Changing side chains in a nanobody, variant by variant

The target was the beta-lactamase hydrolase-like protein phosphatase-like domain-containing protein from Pseudomonadota.

Target sequence: MTALLELTDTLSMAGQIQPADVAQLAAAGYETIICNRPDDEEPHQPSMDSIEEACAEAGVTFVRYPVTALTFPGDDLAAMDDAMNSGKKTLAYCRSGARSTNLWVATLAGEERQAAAVRAQQLGIPLSFVMQLG

Starting nanobody, numbered sequentially rather than by an antibody scheme: ELQLVESGGGLVQAGGSLTVSCAASGDISGVGLAGWSRQAPGKERELVAEIFSTGKIKYADTVKGRFTISRDNAKNTLYLQMNSLKPEDTAMYYCAAVEEHNIFYVLHWGQGTQVTVSG

In silico complex, binder last:
């Protein structure tokens, strides 16, 4: 059972979810689940395939965008902007939520990025990955 | 503080082979991620290869089939064996390790070792 942290009215982040969590998220109104975690990072980690299967059963859109510290922010940040900032009720997850939160900040620019950084700090999420971008 | 020191770079002719090494000051078997990146003059740093704590390995498409990453946990050393080298492989090669502490990530980089492919 993973705690959800609200980034905006429509975007939340979490650490690793389980396939069994998806039905509950769908019942709570989530339309999209984004995975920012590569498969096989840790033993017993649910695969993206298993989460995607649970999403299909629950009518939830599943988006794959795995990143590591060495590949951050990935190669299609515009796709993450579209998925995270669409206004649909969305959950993004990785191991702890930190990568997902950093990706969200990275999708924004100017005053919106500054506000997002303040929100991440209020929630206690380090912006270690965004700061590596310069 | 985990420290990483690369070695083994040098000048090599196209088609040749070279192995670069990364000595860590501490145990790297338990880090979440270790790997190699490279930066050619005037270009952005790019991933070459990474290895997870599970042993799963990923390579950049540009090096797949030619480069091999490996780890010797007893010596706290990460290796990159580079075969069939091309002039476009010329770059500064950096070792990296990522320590994960709950929600905190600490990324460590070495200072790099130069690989120059003539030819």
């Amino acid at each position: 059972m993973t705690a959800l942290l609200e980034l905006t009215d429509t975007l939340s982040m979490a650490g690793q979810i389980q396939p069994a969590d998806v039905a509950q998220l769908a019942a709570a109104g989530y339309e999209t689940i984004i995975c920012n975690r590569p498969d096989d990072e840790e033993p017993h980690q649910p695969s993206m395939d298993s989460i995607e299967e649970a999403c299909a059963e629950a009518g939830v859109t599943f988006v794959r965008y795995p990143v590591t510290a060495l590949t951050f922010p990935g190669d299609d940040l515009a796709a993450m902007d579209d998925a995270m900032n669409s206004g649909k009720k969305t959950l993004a997850y990785c191991r702890s939520g930190a990568r997902s939160t950093n990706l969200w900040v990275a999708t924004l620019a100017g005053e919106e990025r500054q506000a997002a950084a303040v929100r991440a700090q209020q929630l206690g999420i380090p912006l270690s990955f965004v700061m590596q971008l310069g | 503080e985990l420290q990483l020191v690369e070695s083994g770079g040098g000048l090599v002719q196209a088609g040749g082979s070279l192995t670069v090494s990364c000595a860590a000051s501490g145990d790297i078997s338990g880090v979440g991620l270790a790997g190699w990146s490279r930066q050619a003059p005037g270009k952005e740093r790019e991933l070459v290869a990474e290895i997870f704590s599970t042993g799963k390995i990923k390579y950049a498409d540009t090096v797949k089939g030619r480069f091999t990453i490996s780890r010797d946990n007893a010596k706290n050393t990460l290796y990159l064996q580079m075969n069939s080298l091309k002039p476009e492989d010329t770059a500064m090669y950096y070792c990296a390790a990522v320590e994960e502490h709950n929600i905190f990530y600490v990324l460590h980089w070495g200072q790099g070792t130069q690989v120059t492919v003539s030819g």

Binding was never measured; all structures and outcomes here are computed predictions.

The first change to the nanobody was E50D, in CDR2. According to the prediction, it made the binder far worse at holding the target. E50 had hydrogen-bonded to target T68 and rested against it, whereas the variant had no reliable placement. Aspartate keeps the charge but is one carbon shorter, so reach probably mattered.

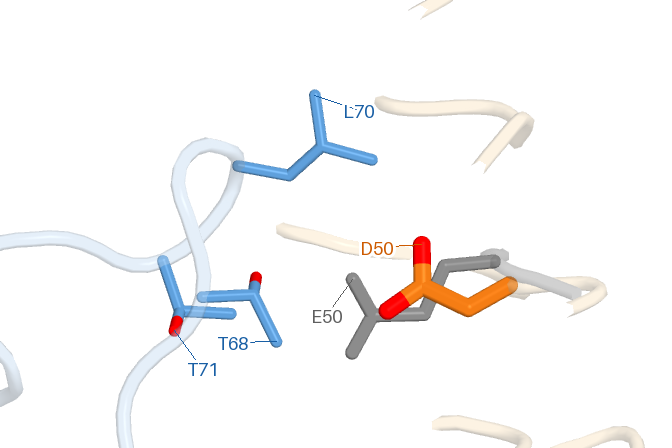
E50D is shown with the old side chain in gray, the new one in orange, and target T68, L70 and T71 in blue. Only one of the repeated predictions is pictured each time, with dashes for its possible hydrogen bonds; the description keeps to bonds found in a majority of the models.

The next variant combined E50D, F52L and K56S in CDR2, and its predicted interaction with the target suffered greatly. F52 had lain against target P38, E41 and T68, and K56 had formed a salt bridge with target D40. No dependable complex emerged, but E50D alone could account for that.

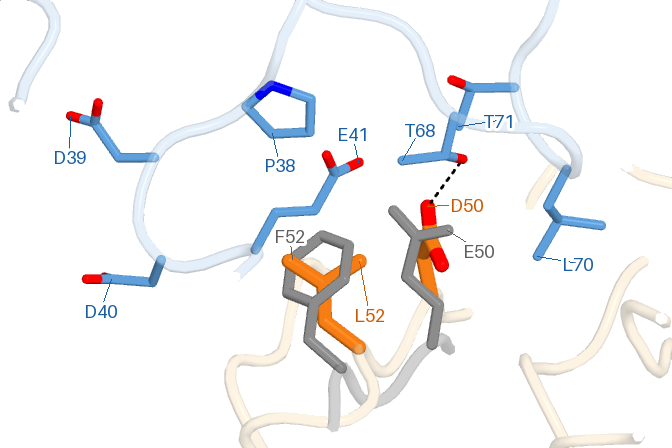
F52L and E50D are shown with target P38, D40, E41 and T68.

The CDR2 changes E50L and S53H severely compromised predicted affinity. Leucine cannot reproduce the hydrogen bond from E50 to target T68, and histidine is much larger than S53, which had bonded to the backbone of target E41. Either might explain why the binder's position became uncertain.

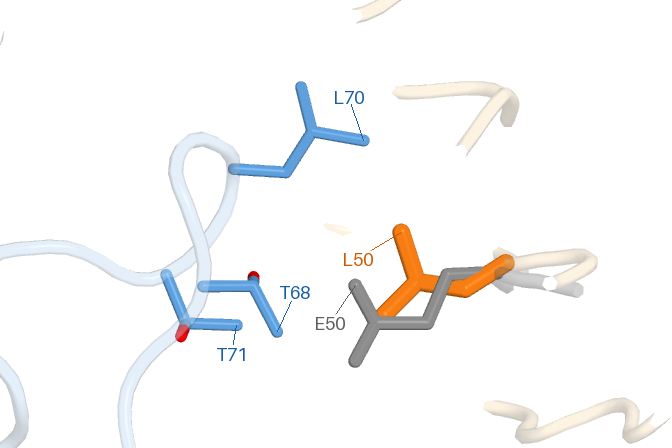
E50L is shown beside target T68, L70 and T71.

Against the target, the F52T form was predicted to perform far worse than the parent sequence. Its contacts could not be established, but a small, branched threonine probably could not cover target P38, E41 and T68 as the flat ring had.

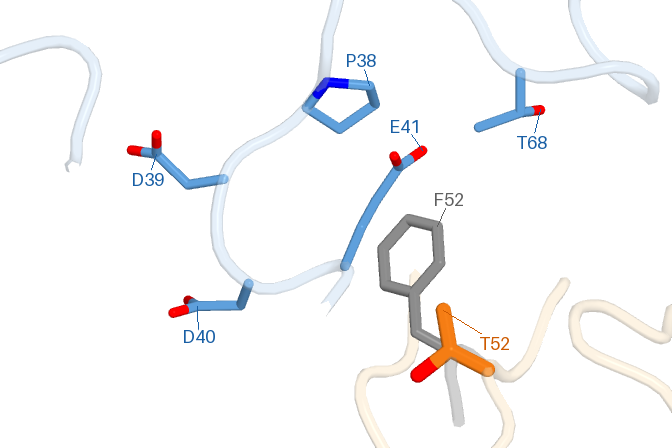
F52T is shown with target P38, E41 and T68.

In the prediction, F104D in CDR3 made the binder far better at holding the target. Aspartate kept the contact with target P126 and added a hydrogen bond to target S128, a helix residue whose hydroxyl plausibly suits a polar partner. Nearby, binder Y105 gained a bond to that serine's backbone, although binder E100 lost its salt bridge with target R95. This variant became the parent sequence.

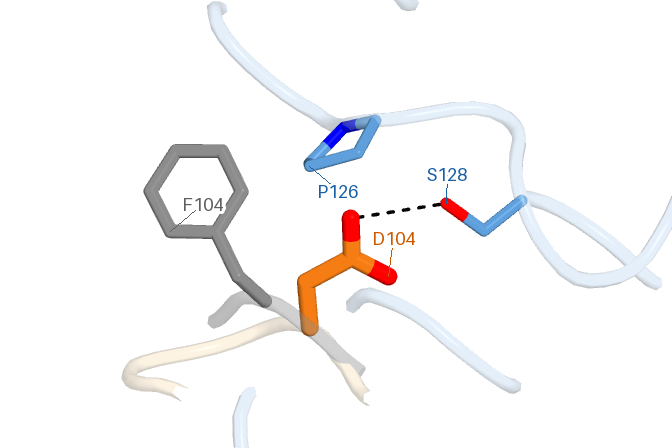
F104D is shown beside target P126 and S128.

With F52T joined by the CDR3 changes E100D and I103Y, the modelled interaction suffered heavily. E100 had sat near the like charge of target E42, and I103 against target S96 and P126. The new complex was too uncertain to interpret, and F52T had already been damaging alone.

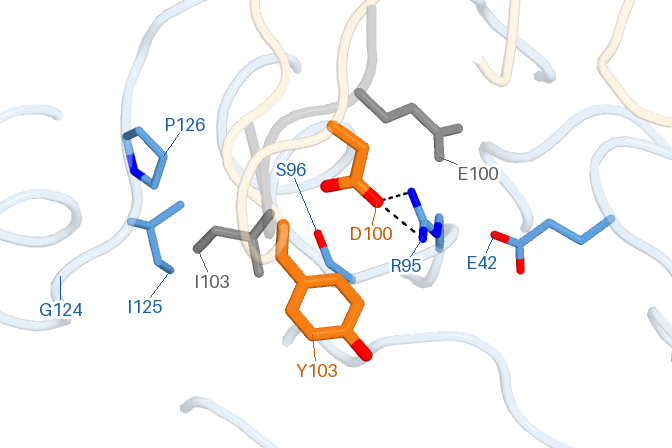
I103Y and E100D are shown with target E42, R95, S96 and P126.

Together, T54M, K56S and D104V sharply reduced expected affinity. Methionine touched target P43 but gave up threonine's hydrogen bond to the backbone of target D40, while binder S56 gained a bond to that backbone. Valine lost the bond to target S128 and only grazed target P126. The lost polar contacts were a plausible cause, though no change was isolated.

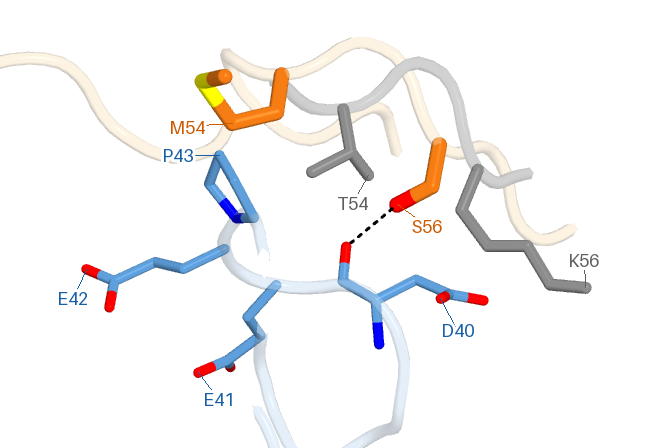
T54M and K56S are shown with target D40, E42 and P43.

The form carrying A34M in CDR1 and Y105F in CDR3 was predicted to outperform the parent sequence, and both changes were carried forward. Position 34 only brushed target L70, before and after. F105 still lay against target A69, S128 and F129, but lacked tyrosine's hydrogen bonds to target Q132 and the S128 backbone. Binder E100 regained its salt bridge with target R95, yet contacts at the changed positions did not explain the gain.

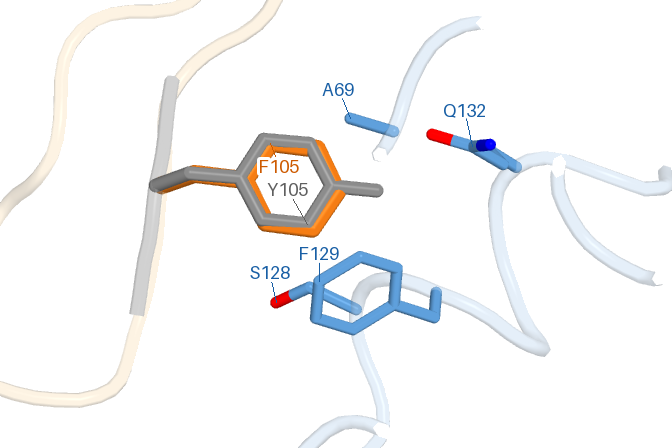
Y105F is shown with target A69, S128, F129 and Q132.

According to the prediction, L33V, E50Q and F105I left the binder much less able to hold the target. In CDR1, L33 had rested on target T68 and L70. The changes shortened that side chain, neutralized position 50 and removed the ring beside target F129. Without a trustworthy complex, their effects on the contacts remained unknown.

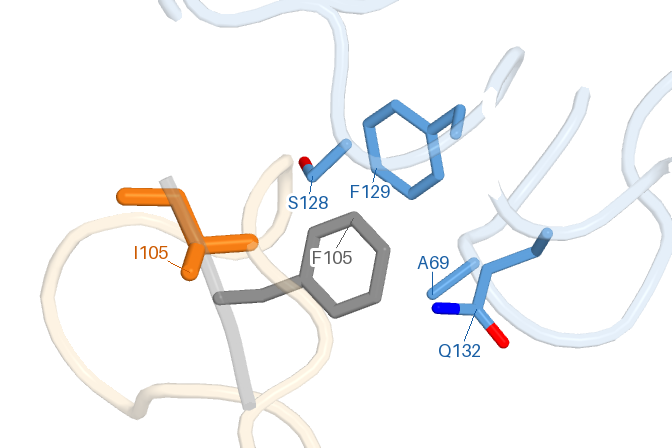
F105I is shown beside target A69, S128 and F129.

The computed interaction between the target and the variant with L33F and V98L suffered badly. F33 still touched target T68 and L70, but L98 in CDR3 lost valine's steady contact with target A69 and L70, and the binder shifted. The larger side chains may have crowded this target loop.

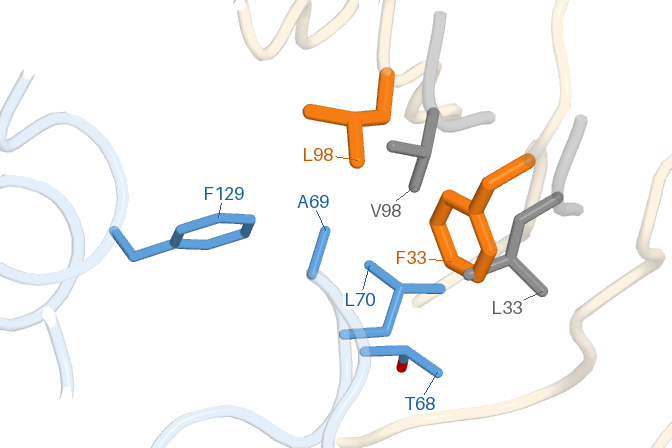
L33F and V98L are shown with target T68, A69 and L70.

Combining L33H, V98L and N102I greatly compromised modelled affinity. H33 kept leucine's partners, and I102 added a backbone hydrogen bond to target S96. However, binder positions 96 and 98 lost contact with target L70, and binder E50 lost its bond to target T68, again suggesting a disturbed fit around that loop.

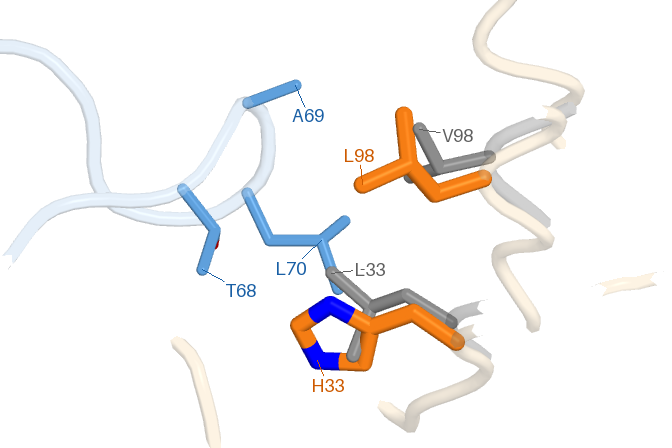
L33H and V98L are shown with target T68, A69 and L70.

Against the target, the form with F52A and N102W performed worse than the parent sequence in the prediction. Alanine kept none of the ring's steady contacts, while tryptophan settled against target R95 and S96 and made backbone hydrogen bonds to them. These additions may have offset part of the loss, but N102W was not tried alone.

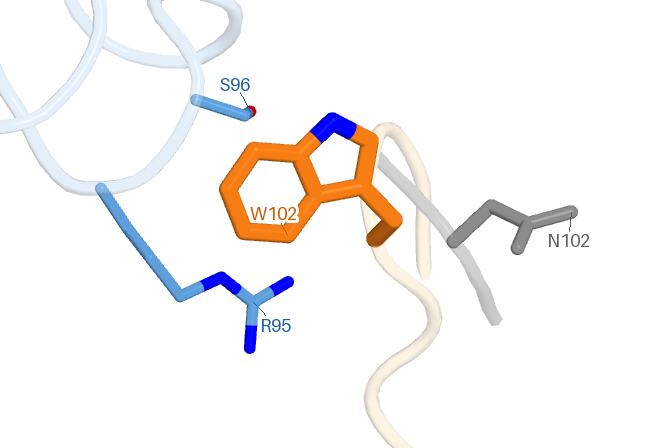
N102W is shown beside target R95 and S96.

K56Y with D104Y was predicted to loosen the binder's hold greatly. Y56 still touched target D40 but could not form lysine's salt bridge, and Y104 merely skimmed target S128, where aspartate had hydrogen-bonded. Bulky neutral rings apparently made poor substitutes for this pair of charged residues.

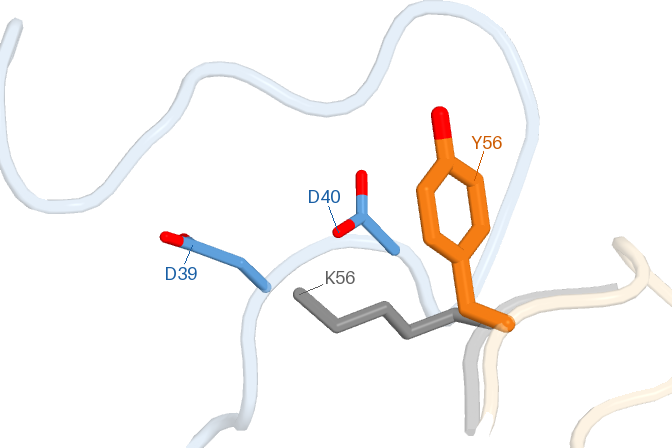
K56Y is shown beside target D39 and D40.

The next variant carried I57A and K58N in CDR2 along with F105Y, and its predicted interaction benefited. Positions 57 and 58 had no lasting contact with the target before or after. The restored tyrosine bonded to the backbone of target S128 and touched target Q132. Elsewhere, binder T54 reached target P43, while binder K56 lost its salt bridge. No single change could be credited, and all three entered the parent sequence.

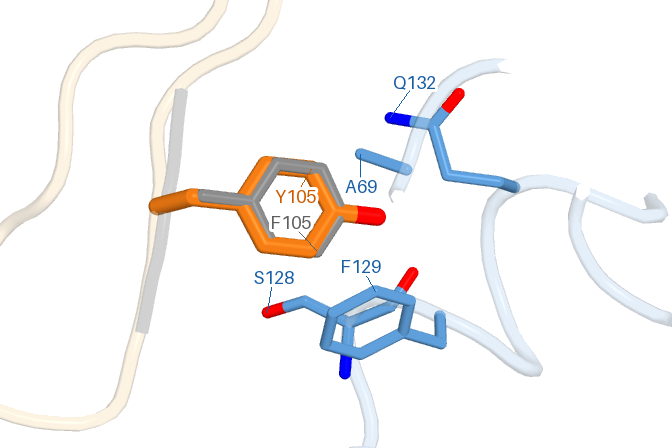
F105Y is shown with target A69, S128, F129 and Q132.

The changes T54S, E100W and Y105L cut predicted affinity steeply. Serine kept the bond to the backbone of target D40 but no longer touched target E42 and P43. Tryptophan forfeited the salt bridge with target R95, and leucine retained only target F129 among tyrosine's partners. Each loss may have contributed.

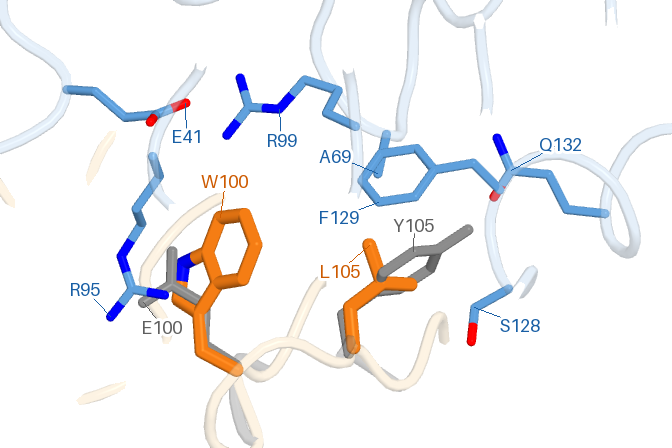
Y105L and E100W are shown with target R95, S128, F129 and Q132.

The F52N form was computed to fare worse against the target than the parent sequence. Asparagine made a hydrogen bond to the backbone of target D40, which apparently did not repay the lost packing against target P38, E41 and T68.

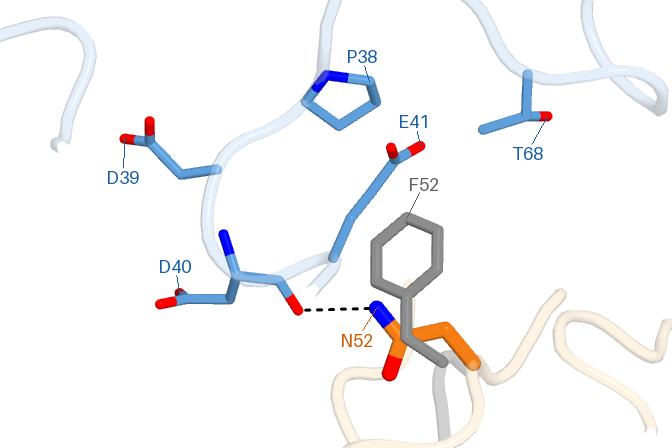
F52N is shown with target P38, D40, E41 and T68.

According to the prediction, F52H made the binder worse at holding the target. Histidine stayed against target E41 but lost target P38 and T68, suggesting that a smaller, more polar ring covered too little of this surface.

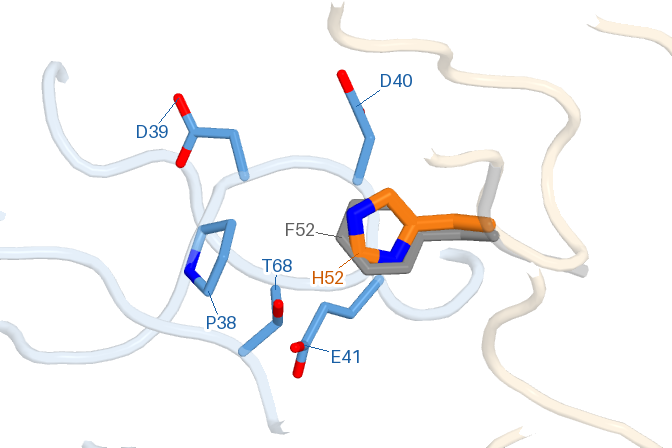
F52H is shown beside target P38, E41 and T68.

With F52Y and I103T, the modelled interaction suffered severely. Tyrosine preserved phenylalanine's contacts and added target D40, whereas threonine only grazed target S96, I125 and P126, where isoleucine had fitted closely. Lost hydrophobic packing at position 103 was a reasonable explanation, but a cost from tyrosine's hydroxyl could not be excluded.

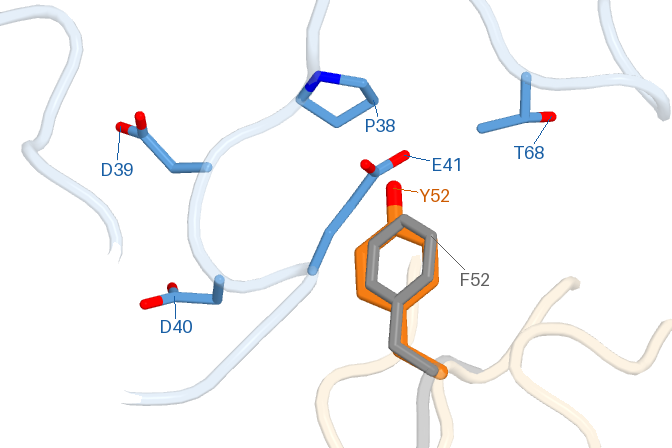
F52Y is shown with target P38, D40, E41 and T68.

The best design overall carried A34M, I57A, K58N and F104D, with position 105 back at its original tyrosine. It was predicted to bind far better than the starting nanobody, and its interface was modelled with confidence.

Final sequence: ELQLVESGGGLVQAGGSLTVSCAASGDISGVGLMGWSRQAPGKERELVAEIFSTGKANYADTVKGRFTISRDNAKNTLYLQMNSLKPEDTAMYYCAAVEEHNIDYVLHWGQGTQVTVSG

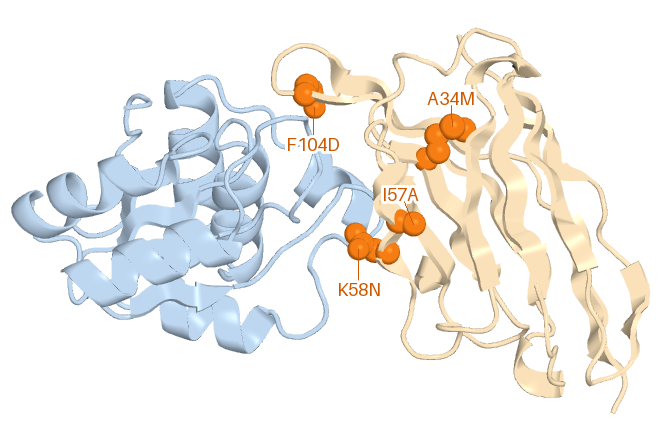
The whole final complex is shown with the target in pale blue, the binder in pale orange, and side chains that differ from the start as orange spheres.

The predictions favored a close fit around the target loop from T68 to T71. On the binder, this meant moderately sized hydrophobic residues at L33 and V98, support from A96 and framework L47 and W109, and a glutamate at position 50 long enough to bond to target T68. Along the acidic target loop from P38 to P43, they favored phenylalanine at binder position 52, accompanied by T54 and K56.

In CDR3, the clearest preference was for aspartate at position 104, a short hydrogen-bond acceptor facing target S128. The favored design also placed E100 opposite target R95, hydrophobic I103 against target I125 and P126, and an aromatic residue at 105 beside target F129, though these positions were only varied in combinations. The predictions argued against shortening binder E50 or shrinking F52 and, less directly, against adding bulk at 33 and 98, trimming 103 or 105, or placing hydrophobic or aromatic side chains at 104.